The target is the 23S rRNA (pseudouridine(1915)-N(3))-methyltransferase RlmH from Solidesulfovibrio.

Target sequence: MKPIRLYVIGAAKTPFFKDAAAHYLVALRRHLPAEEIVVRDGKAADAARRKDEEGKALLARLSPRDTVIVLDEHGRGLTSRELAAKVSACIEDPGRVPCFVIGGAYGLSQAVLDRADLTLSLCPGTLPHELARVVLYEQLYRAAAILAGAPYHH

Starting minibinder, the first baseline: GSKSSLEEQIEDLRAMEREYSERFRDFRSGGYSEDDSDWSEEEVEEGYSDMIALLRDLIDFMEAKARAQ

Co-folded model of the target and the binder:
């Protein structure tokens, strides 16, 4: 089974958010194979150039067959059941890999947004970047528990 | 991190949990709604509920980590 791919920009800087994300990634991995892939922060001082550098690096890692799901505050909301169904459909197709993408501090380039097969919002409102990673991993753990027929535990 | 930095991060999470709890209360009473036409009522309700539960879990997690340090 091909792992779910979790593309993140830069290493987590806040130790406790890093630990929390790792906690939920371990929980997710009990149900589904998952791989975190860290893309380097853009080096340009200008926010637009930094996003472009990061976007190019992300896009270079993606296959045309990948199902690309980007996180954006203006994206669609999904219930836990809907998210589980989306993940299940990707996993059941051996030619596709679900790839979740979290932008850096400045967000995602338009090129990445244009590539996305689904633009997802995790909650009403705007999340700090490092918290968004924790929320995504917890939501995926919840979805994976649904797929496994297991009760969700905090 | 230092205890003051950790305590500050925990308080930021508590403030966020309170804000989400207030928004959820307003949403359920019909007095406040976010202008987001892409979200159904069920999706909004679950989003608030899940976020509040997660914030509470994170606060507990960080407090436990701080005590173990």
């Amino acid at each position: 089974m091909k792992p779910i791919r979790l593309y993140v920009i830069g290493a987590a800087k806040t130790p406790f958010f890093k630990d929390a994300a790792a906690h939920y990634l371990v929980a997710l991995r009990r149900h589904l194979p998952a791989e975190e892939i860290v893309v380097r922060d853009g080096k340009a001082a200008d926010a637009a150039r930094r996003k472009d550098e990061e976007g190019k690096a992300l896009l270079a890692r993606l296959s045309p067959r990948d199902t690309v799901i980007v996180l954006d505050e203006h994206g669609r909301g999904l219930t836990s059941r809907e998210l589980a169904a989306k993940v299940s459909a990707c996993i059941e197709d051996p030619g596709r890999v679900p790839c979740f993408v979290i932008g850096g501090a400045y967000g995602l380039s338009q090129a990445v947004l244009d590539r996305a097969d689904l633009t997802l919002s995790l909650c009403p409102g705007t999340l700090p970047h490092e918290l968004a990673r924790v929320v995504l991993y917890e939501q995926l753990y919840r979805a994976a528990a649904i797929l496994a027929g297991a009760p969700y535990h905090h | 991190g230092s205890k003051s930095s950790l305590e500050e991060q925990i308080e930021d999470l508590r403030a966020m949990e309170r804000e989400y709890s207030e928004r959820f209360r307003d949403f359920r009473s019909g007095g406040y709604s976010e202008d987001d036409s892409d979200w159904s009522e069920e999706e909004v309700e679950e989003g608030y509920s899940d976020m509040i539960a997660l914030l509470r879990d994170l606060i507990d997690f960080m407090e436990a980590k701080a005590r173990a340090q």

Every structure and effect described here is predicted by a computer model rather than measured.

Q: What happens if the binder changes glycine 47 to tyrosine and tyrosine 48 to methionine, both in its second helix?

A: The pair is predicted to be deleterious and is dropped. Neither design is placed reliably on the target, so contacts cannot explain why.

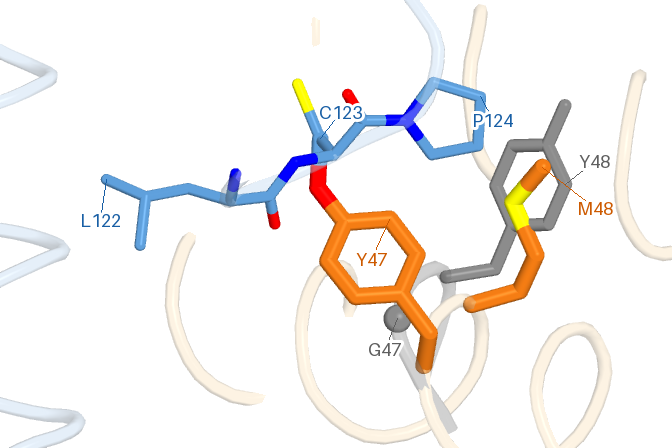
Glycine 47 to tyrosine and tyrosine 48 to methionine near target Leu122, Cys123 and Pro124, with old side chains gray, new ones orange and target residues blue. These views use one predicted model apiece and draw its polar contacts as dashes; the text follows the consensus of the predictions, so the two can differ.

Q: What about glutamate 43 to isoleucine, in the same helix?

A: The prediction is neutral, and the baseline stays. Trading a charge for a branched hydrocarbon leaves the binder's position uncertain.

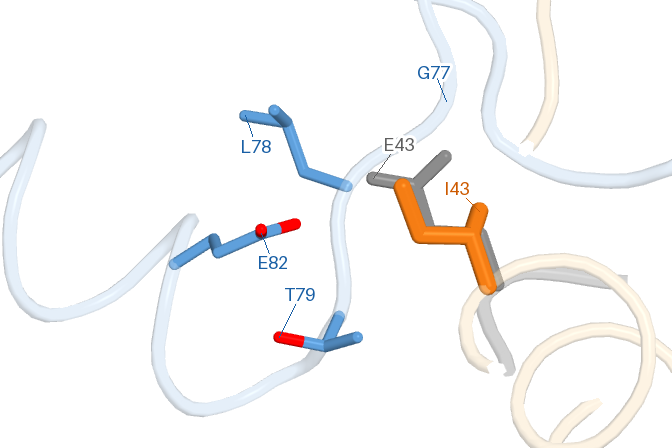
Glutamate 43 to isoleucine near target Gly77, Leu78 and Glu82.

Q: How do glutamate 46 to glutamine and leucine 58 to histidine fare in the second helix?

A: They are predicted to be deleterious and are discarded. With no dependable placement, neither change can be singled out.

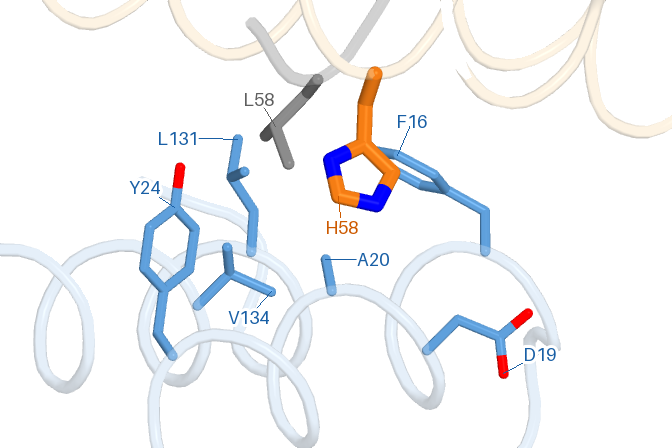
Leucine 58 to histidine near target Phe16, Leu131 and Val134.

Q: What follows from tyrosine 20 to phenylalanine in the first helix, with glutamate 34 to valine in the loop?

A: This candidate is predicted to be neutral and is not kept. Removing a hydroxyl and a charge leaves the complex unresolved.

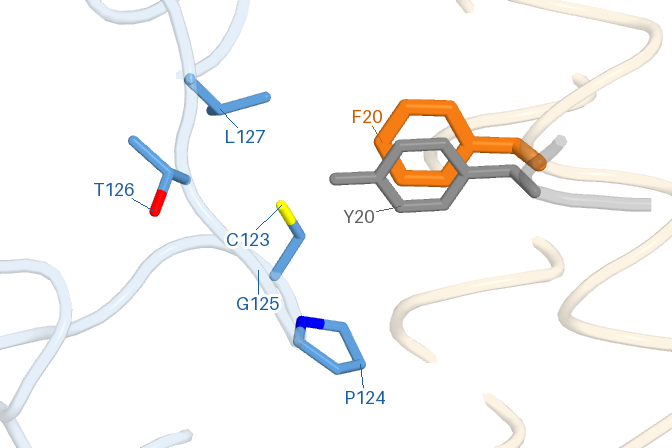
Tyrosine 20 to phenylalanine near target Cys123, Pro124 and Gly125.

Q: And glutamate 46 to histidine with alanine 53 to glutamate?

A: The predicted effect is neutral, so the baseline holds. Moving a negative charge along the second helix yields no trustworthy contacts.

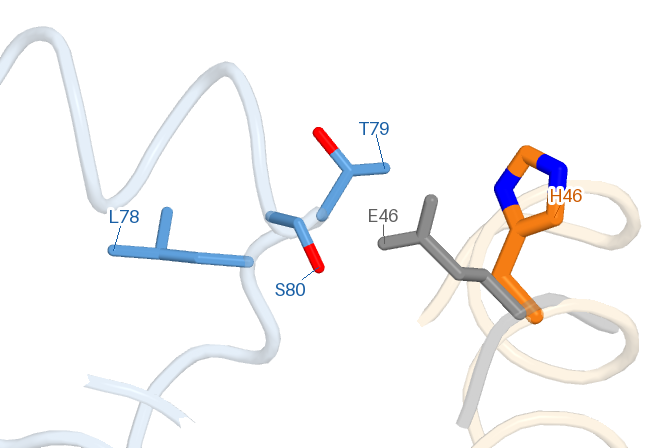
Glutamate 46 to histidine near target Leu78, Thr79 and Ser80.

Q: What does glutamate 46 to aspartate do alone?

A: It is predicted to be neutral and is set aside. The side chain is shorter but still acidic, and the binder's placement remains doubtful.

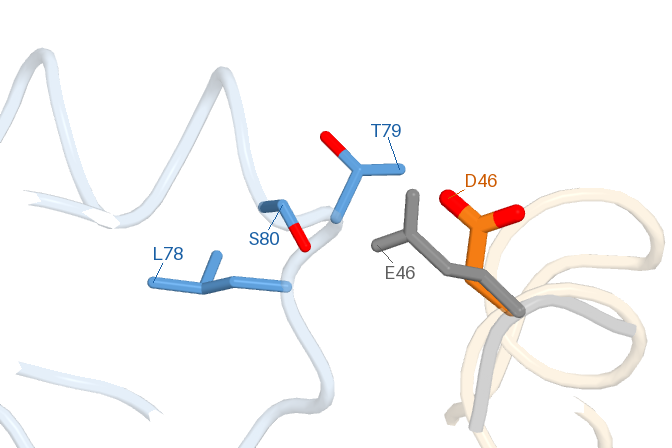
Glutamate 46 to aspartate near target Leu78, Thr79 and Ser80.

Q: What about tryptophan 39 to tyrosine in the loop, with aspartate 50 to asparagine in the second helix?

A: The pair is predicted to be neutral and is not retained. Contacts do emerge: binder Tyr39 rests against target Gly77, while binder Asn50 grazes target Ser80, Gln139 and Arg142. They bring no clear advantage.

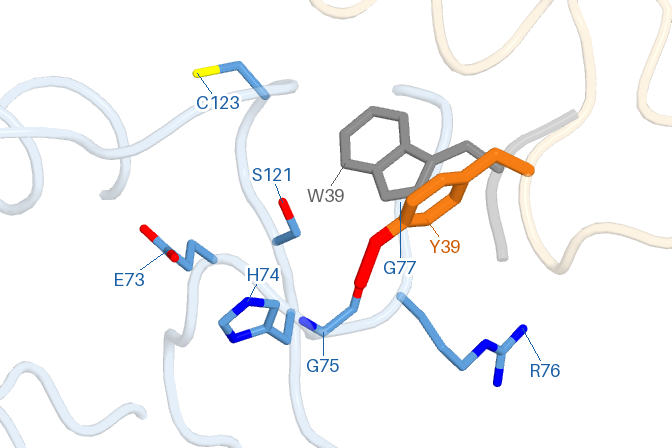
Tryptophan 39 to tyrosine near target Gly77, Ser121 and Cys123.

Q: How does glutamate 43 to glycine compare with the baseline?

A: It is predicted to be neutral, leaving the baseline unchanged. Removing this helical side chain does not settle where the binder sits.

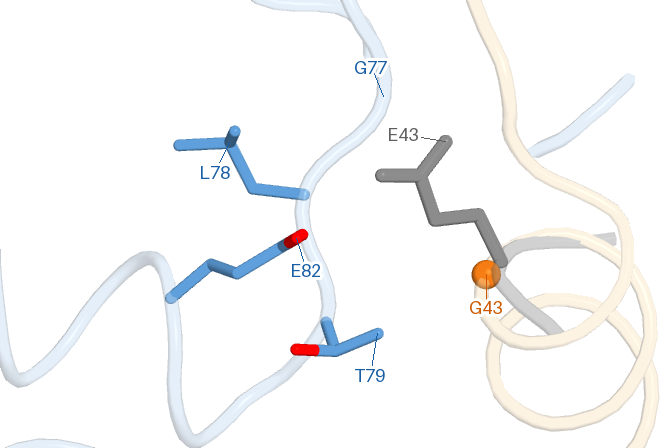
Glutamate 43 to glycine near target Gly77, Leu78 and Glu82.

Q: What comes of aspartate 50 to leucine?

A: The prediction is neutral, and the change is not kept. The leucine lies against target Arg142, though it can neither pair with that charge nor form side-chain hydrogen bonds.

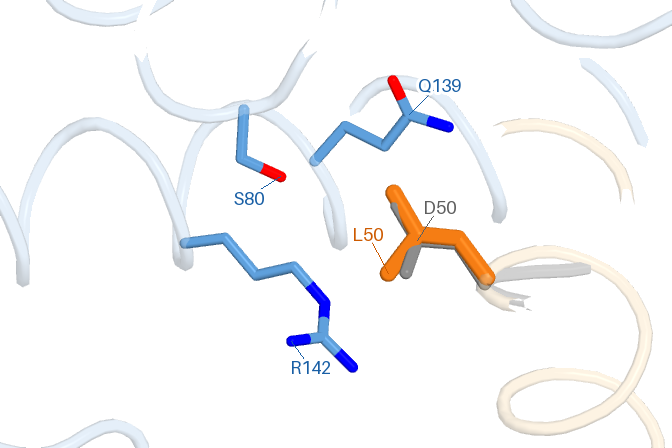
Aspartate 50 to leucine near target Ser80, Gln139 and Arg142.

Q: What if the second helix changes glutamate 43 to leucine and leucine 54 to methionine?

A: This candidate is predicted to be neutral, so the starting design remains the baseline. The two nonpolar replacements give no reliable arrangement to interpret.

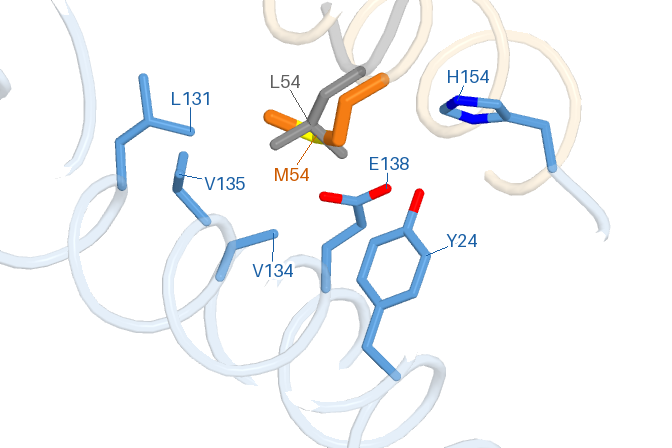
Leucine 54 to methionine near target Tyr24, Val135 and Glu138.

Q: How about glutamate 43 to glutamine with glycine 47 to serine, one helical turn apart?

A: The pair is predicted to be beneficial and becomes the baseline. The binder now has a defined position. Its Gln43 sits against target Gly77 and hydrogen bonds to both that residue's backbone and target Glu82. Its Ser47 hydrogen bonds to the backbone of target Leu122.

An amide can donate a hydrogen bond to Glu82, where glutamate would be repelled. Isoleucine, glycine and leucine remove the charge without supplying that donor, which may explain their neutral results. Ser47 arrives alongside, however, so the credit cannot be divided.

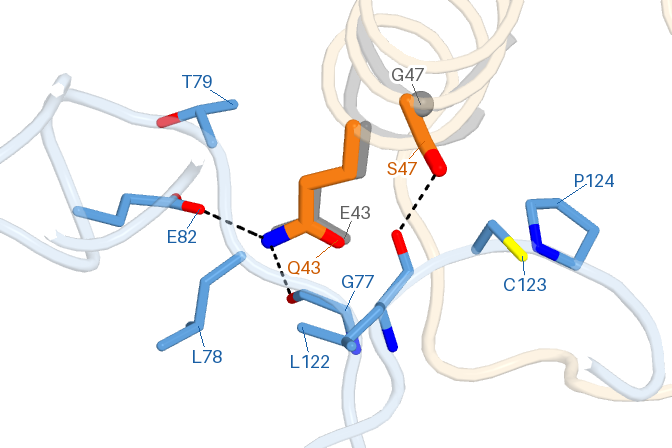
Glutamate 43 to glutamine and glycine 47 to serine near target Gly77, Glu82 and Leu122.

Q: On this baseline, what does leucine 58 to isoleucine do?

A: It is predicted to be deleterious, so leucine stays. Binder Leu58 nestles against target Phe16 and Val134, whereas isoleucine leaves the binder without a reliable placement. Both are hydrophobic and equal in size, so shape may matter here, or branching near the backbone may suit the helix less well.

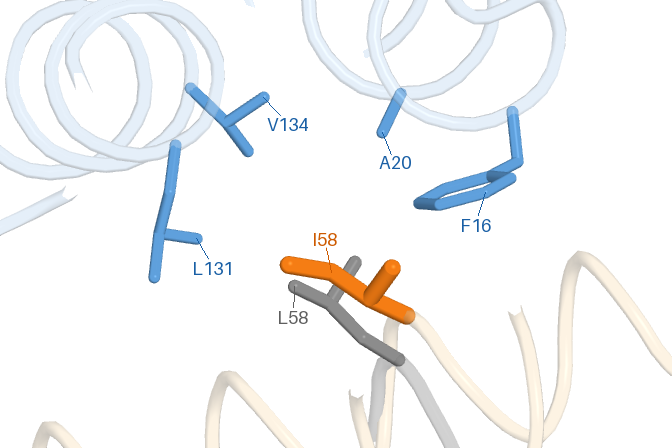
Leucine 58 to isoleucine near target Phe16, Ala20, Leu131 and Val134.

Q: And glutamate 46 to isoleucine?

A: This is predicted to be deleterious and is dropped. Binder Glu46 touches target Thr79 and hydrogen bonds to the backbone and side chain of target Ser80. With isoleucine, the placement becomes uncertain, plausibly because those bonds cannot form. The earlier neutral candidates with histidine or aspartate here had no settled interface to lose.

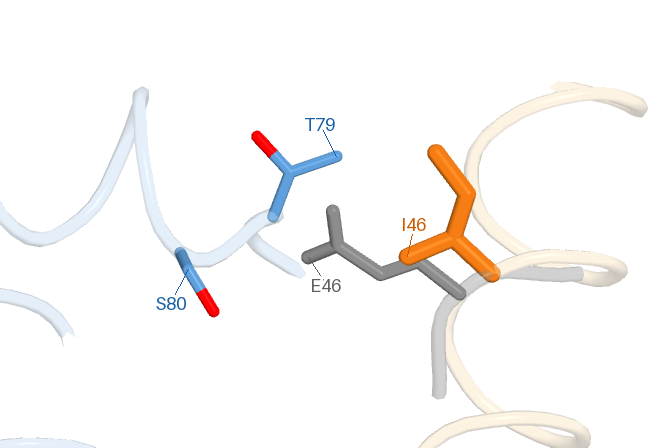
Glutamate 46 to isoleucine near target Thr79 and Ser80.

Q: What results from aspartate 38 to asparagine in the loop, with leucine 54 to phenylalanine in the second helix?

A: The pair is predicted to be strongly beneficial, and both changes join the baseline. Binder Asp38 has no lasting contact, but Asn38 hydrogen bonds to the backbone of target His74, lies against Gly75 and Arg76, and forms a backbone-to-backbone hydrogen bond with Gly77. Binder Leu54 already meets target Tyr24, Val135 and Glu138, and Phe54 adds Leu131 and Val134. The ring probably fills this largely hydrophobic patch better while the amide secures the loop, though neither change is tested alone.

Elsewhere, binder Tyr20 gains a hydrogen bond to the backbone of target Pro124, binder Asp57 gains one to target Tyr24, and binder Asp50 settles against target Arg142. In exchange, binder Leu13 leaves target Phe17, binder Glu46 loses its bond to the side chain of target Ser80, and binder Ser47 loses its bond to target Leu122.

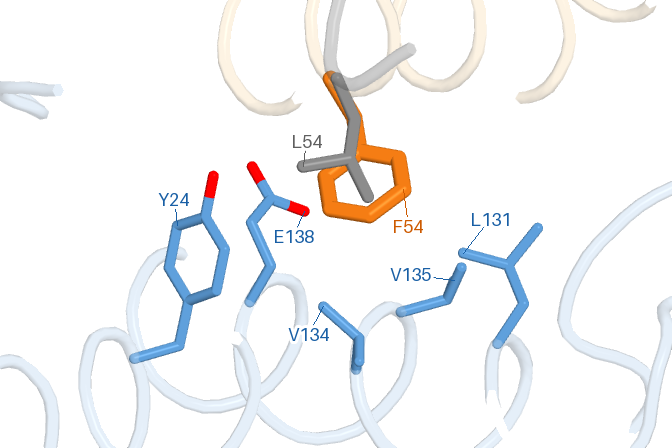
Leucine 54 to phenylalanine near target Tyr24, Leu131, Val134, Val135 and Glu138.

Q: How do tyrosine 48 to isoleucine and phenylalanine 61 to asparagine fare, both in the second helix?

A: They are predicted to be strongly deleterious and are discarded. Binder position 48 touches target Pro124 either way. Binder Phe61, however, covers target Asp19, Ala20 and His23, while Asn61 makes no consistent contact. Losing that ring is a plausible cause, though the pair does not isolate it.

Binder Glu46, Asp50 and Phe54 also lose contacts with target Ser80, Arg142 and Leu131, respectively. A new hydrogen bond from binder Trp39 to target Ser121 apparently cannot compensate.

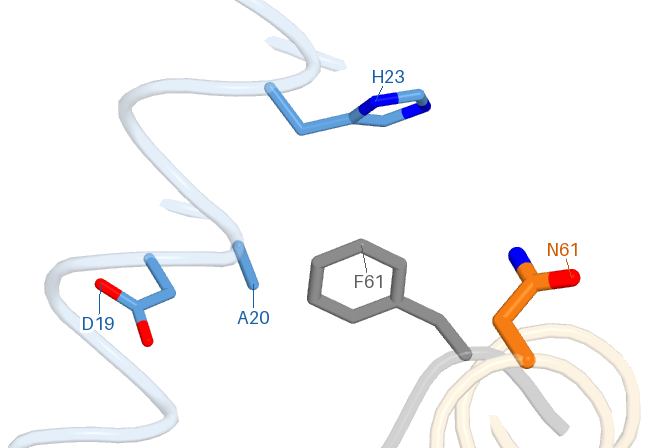
Phenylalanine 61 to asparagine near target Asp19, Ala20 and His23.

Q: What does aspartate 50 to asparagine do by itself on the present baseline?

A: It is predicted to be beneficial and is carried forward. Binder Asp50 forms a salt bridge with target Arg142. Asn50 gives that up but stays against the arginine and hydrogen bonds to target Ser80, while binder Glu46 regains its bond to that serine's side chain.

Removing one of two neighboring negative charges may let this network form. The same change was part of a neutral pair on the starting design, so its value seems to depend on its surroundings.

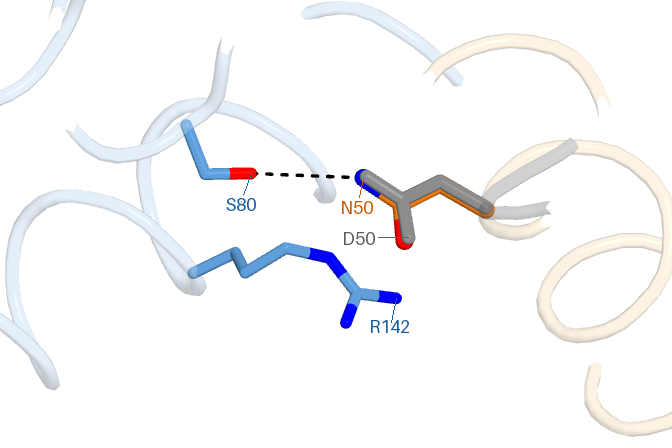
Aspartate 50 to asparagine near target Ser80 and Arg142.

Q: What about glutamate 19 to arginine, in the binder's first helix?

A: The charge reversal is predicted to be neutral and is not adopted. Neither side chain keeps contact with the target, which probably explains the result.

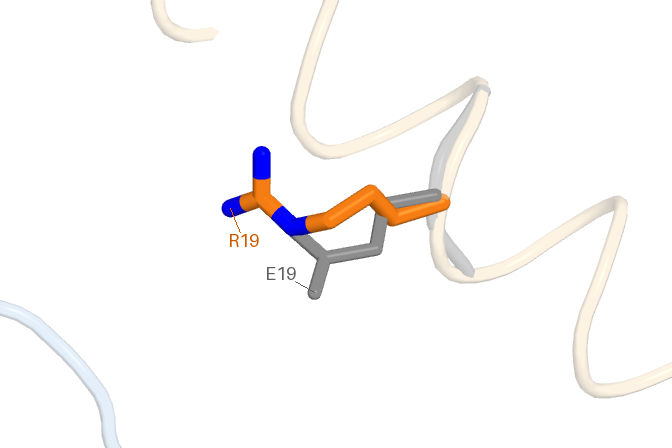
Glutamate 19 to arginine, with no target residue near enough to draw.

The best design carries aspartate 38 to asparagine, glutamate 43 to glutamine, glycine 47 to serine, aspartate 50 to asparagine and leucine 54 to phenylalanine. Together they are predicted to be strongly beneficial relative to the start, with a confidently modelled interface.

Final sequence: GSKSSLEEQIEDLRAMEREYSERFRDFRSGGYSEDDSNWSEEQVEESYSNMIAFLRDLIDFMEAKARAQ

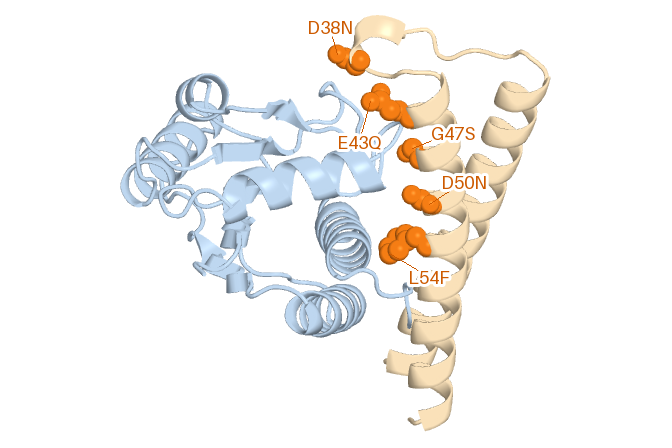
The whole final complex, with the target pale blue, the binder pale orange and side chains that differ from the start as orange spheres.

Against the target's helices, the predictions favor large hydrophobic side chains: binder Phe54 on the patch around target Tyr24, Leu131, Val134 and Val135, and binder Phe61 over target Ala20 and His23. Leucine is preferred to isoleucine at binder position 58, although it is not among the final contacts. The binder's aromatic Tyr20, Trp39 and Tyr48 gather around target Cys123 and Pro124.

Along the target stretch from His74 to Glu82, the predictions favor hydrogen bonding, with neutral amides at binder positions 38, 43 and 50 and glutamate at 46. Support for Asn38, Gln43 and Phe54 comes from paired changes, as does that for Ser47, which ends without a steady contact. The predictions argue against placing isoleucine at 46, stripping the rings from 48 and 61 together, or keeping aspartate at 50 merely for its salt bridge.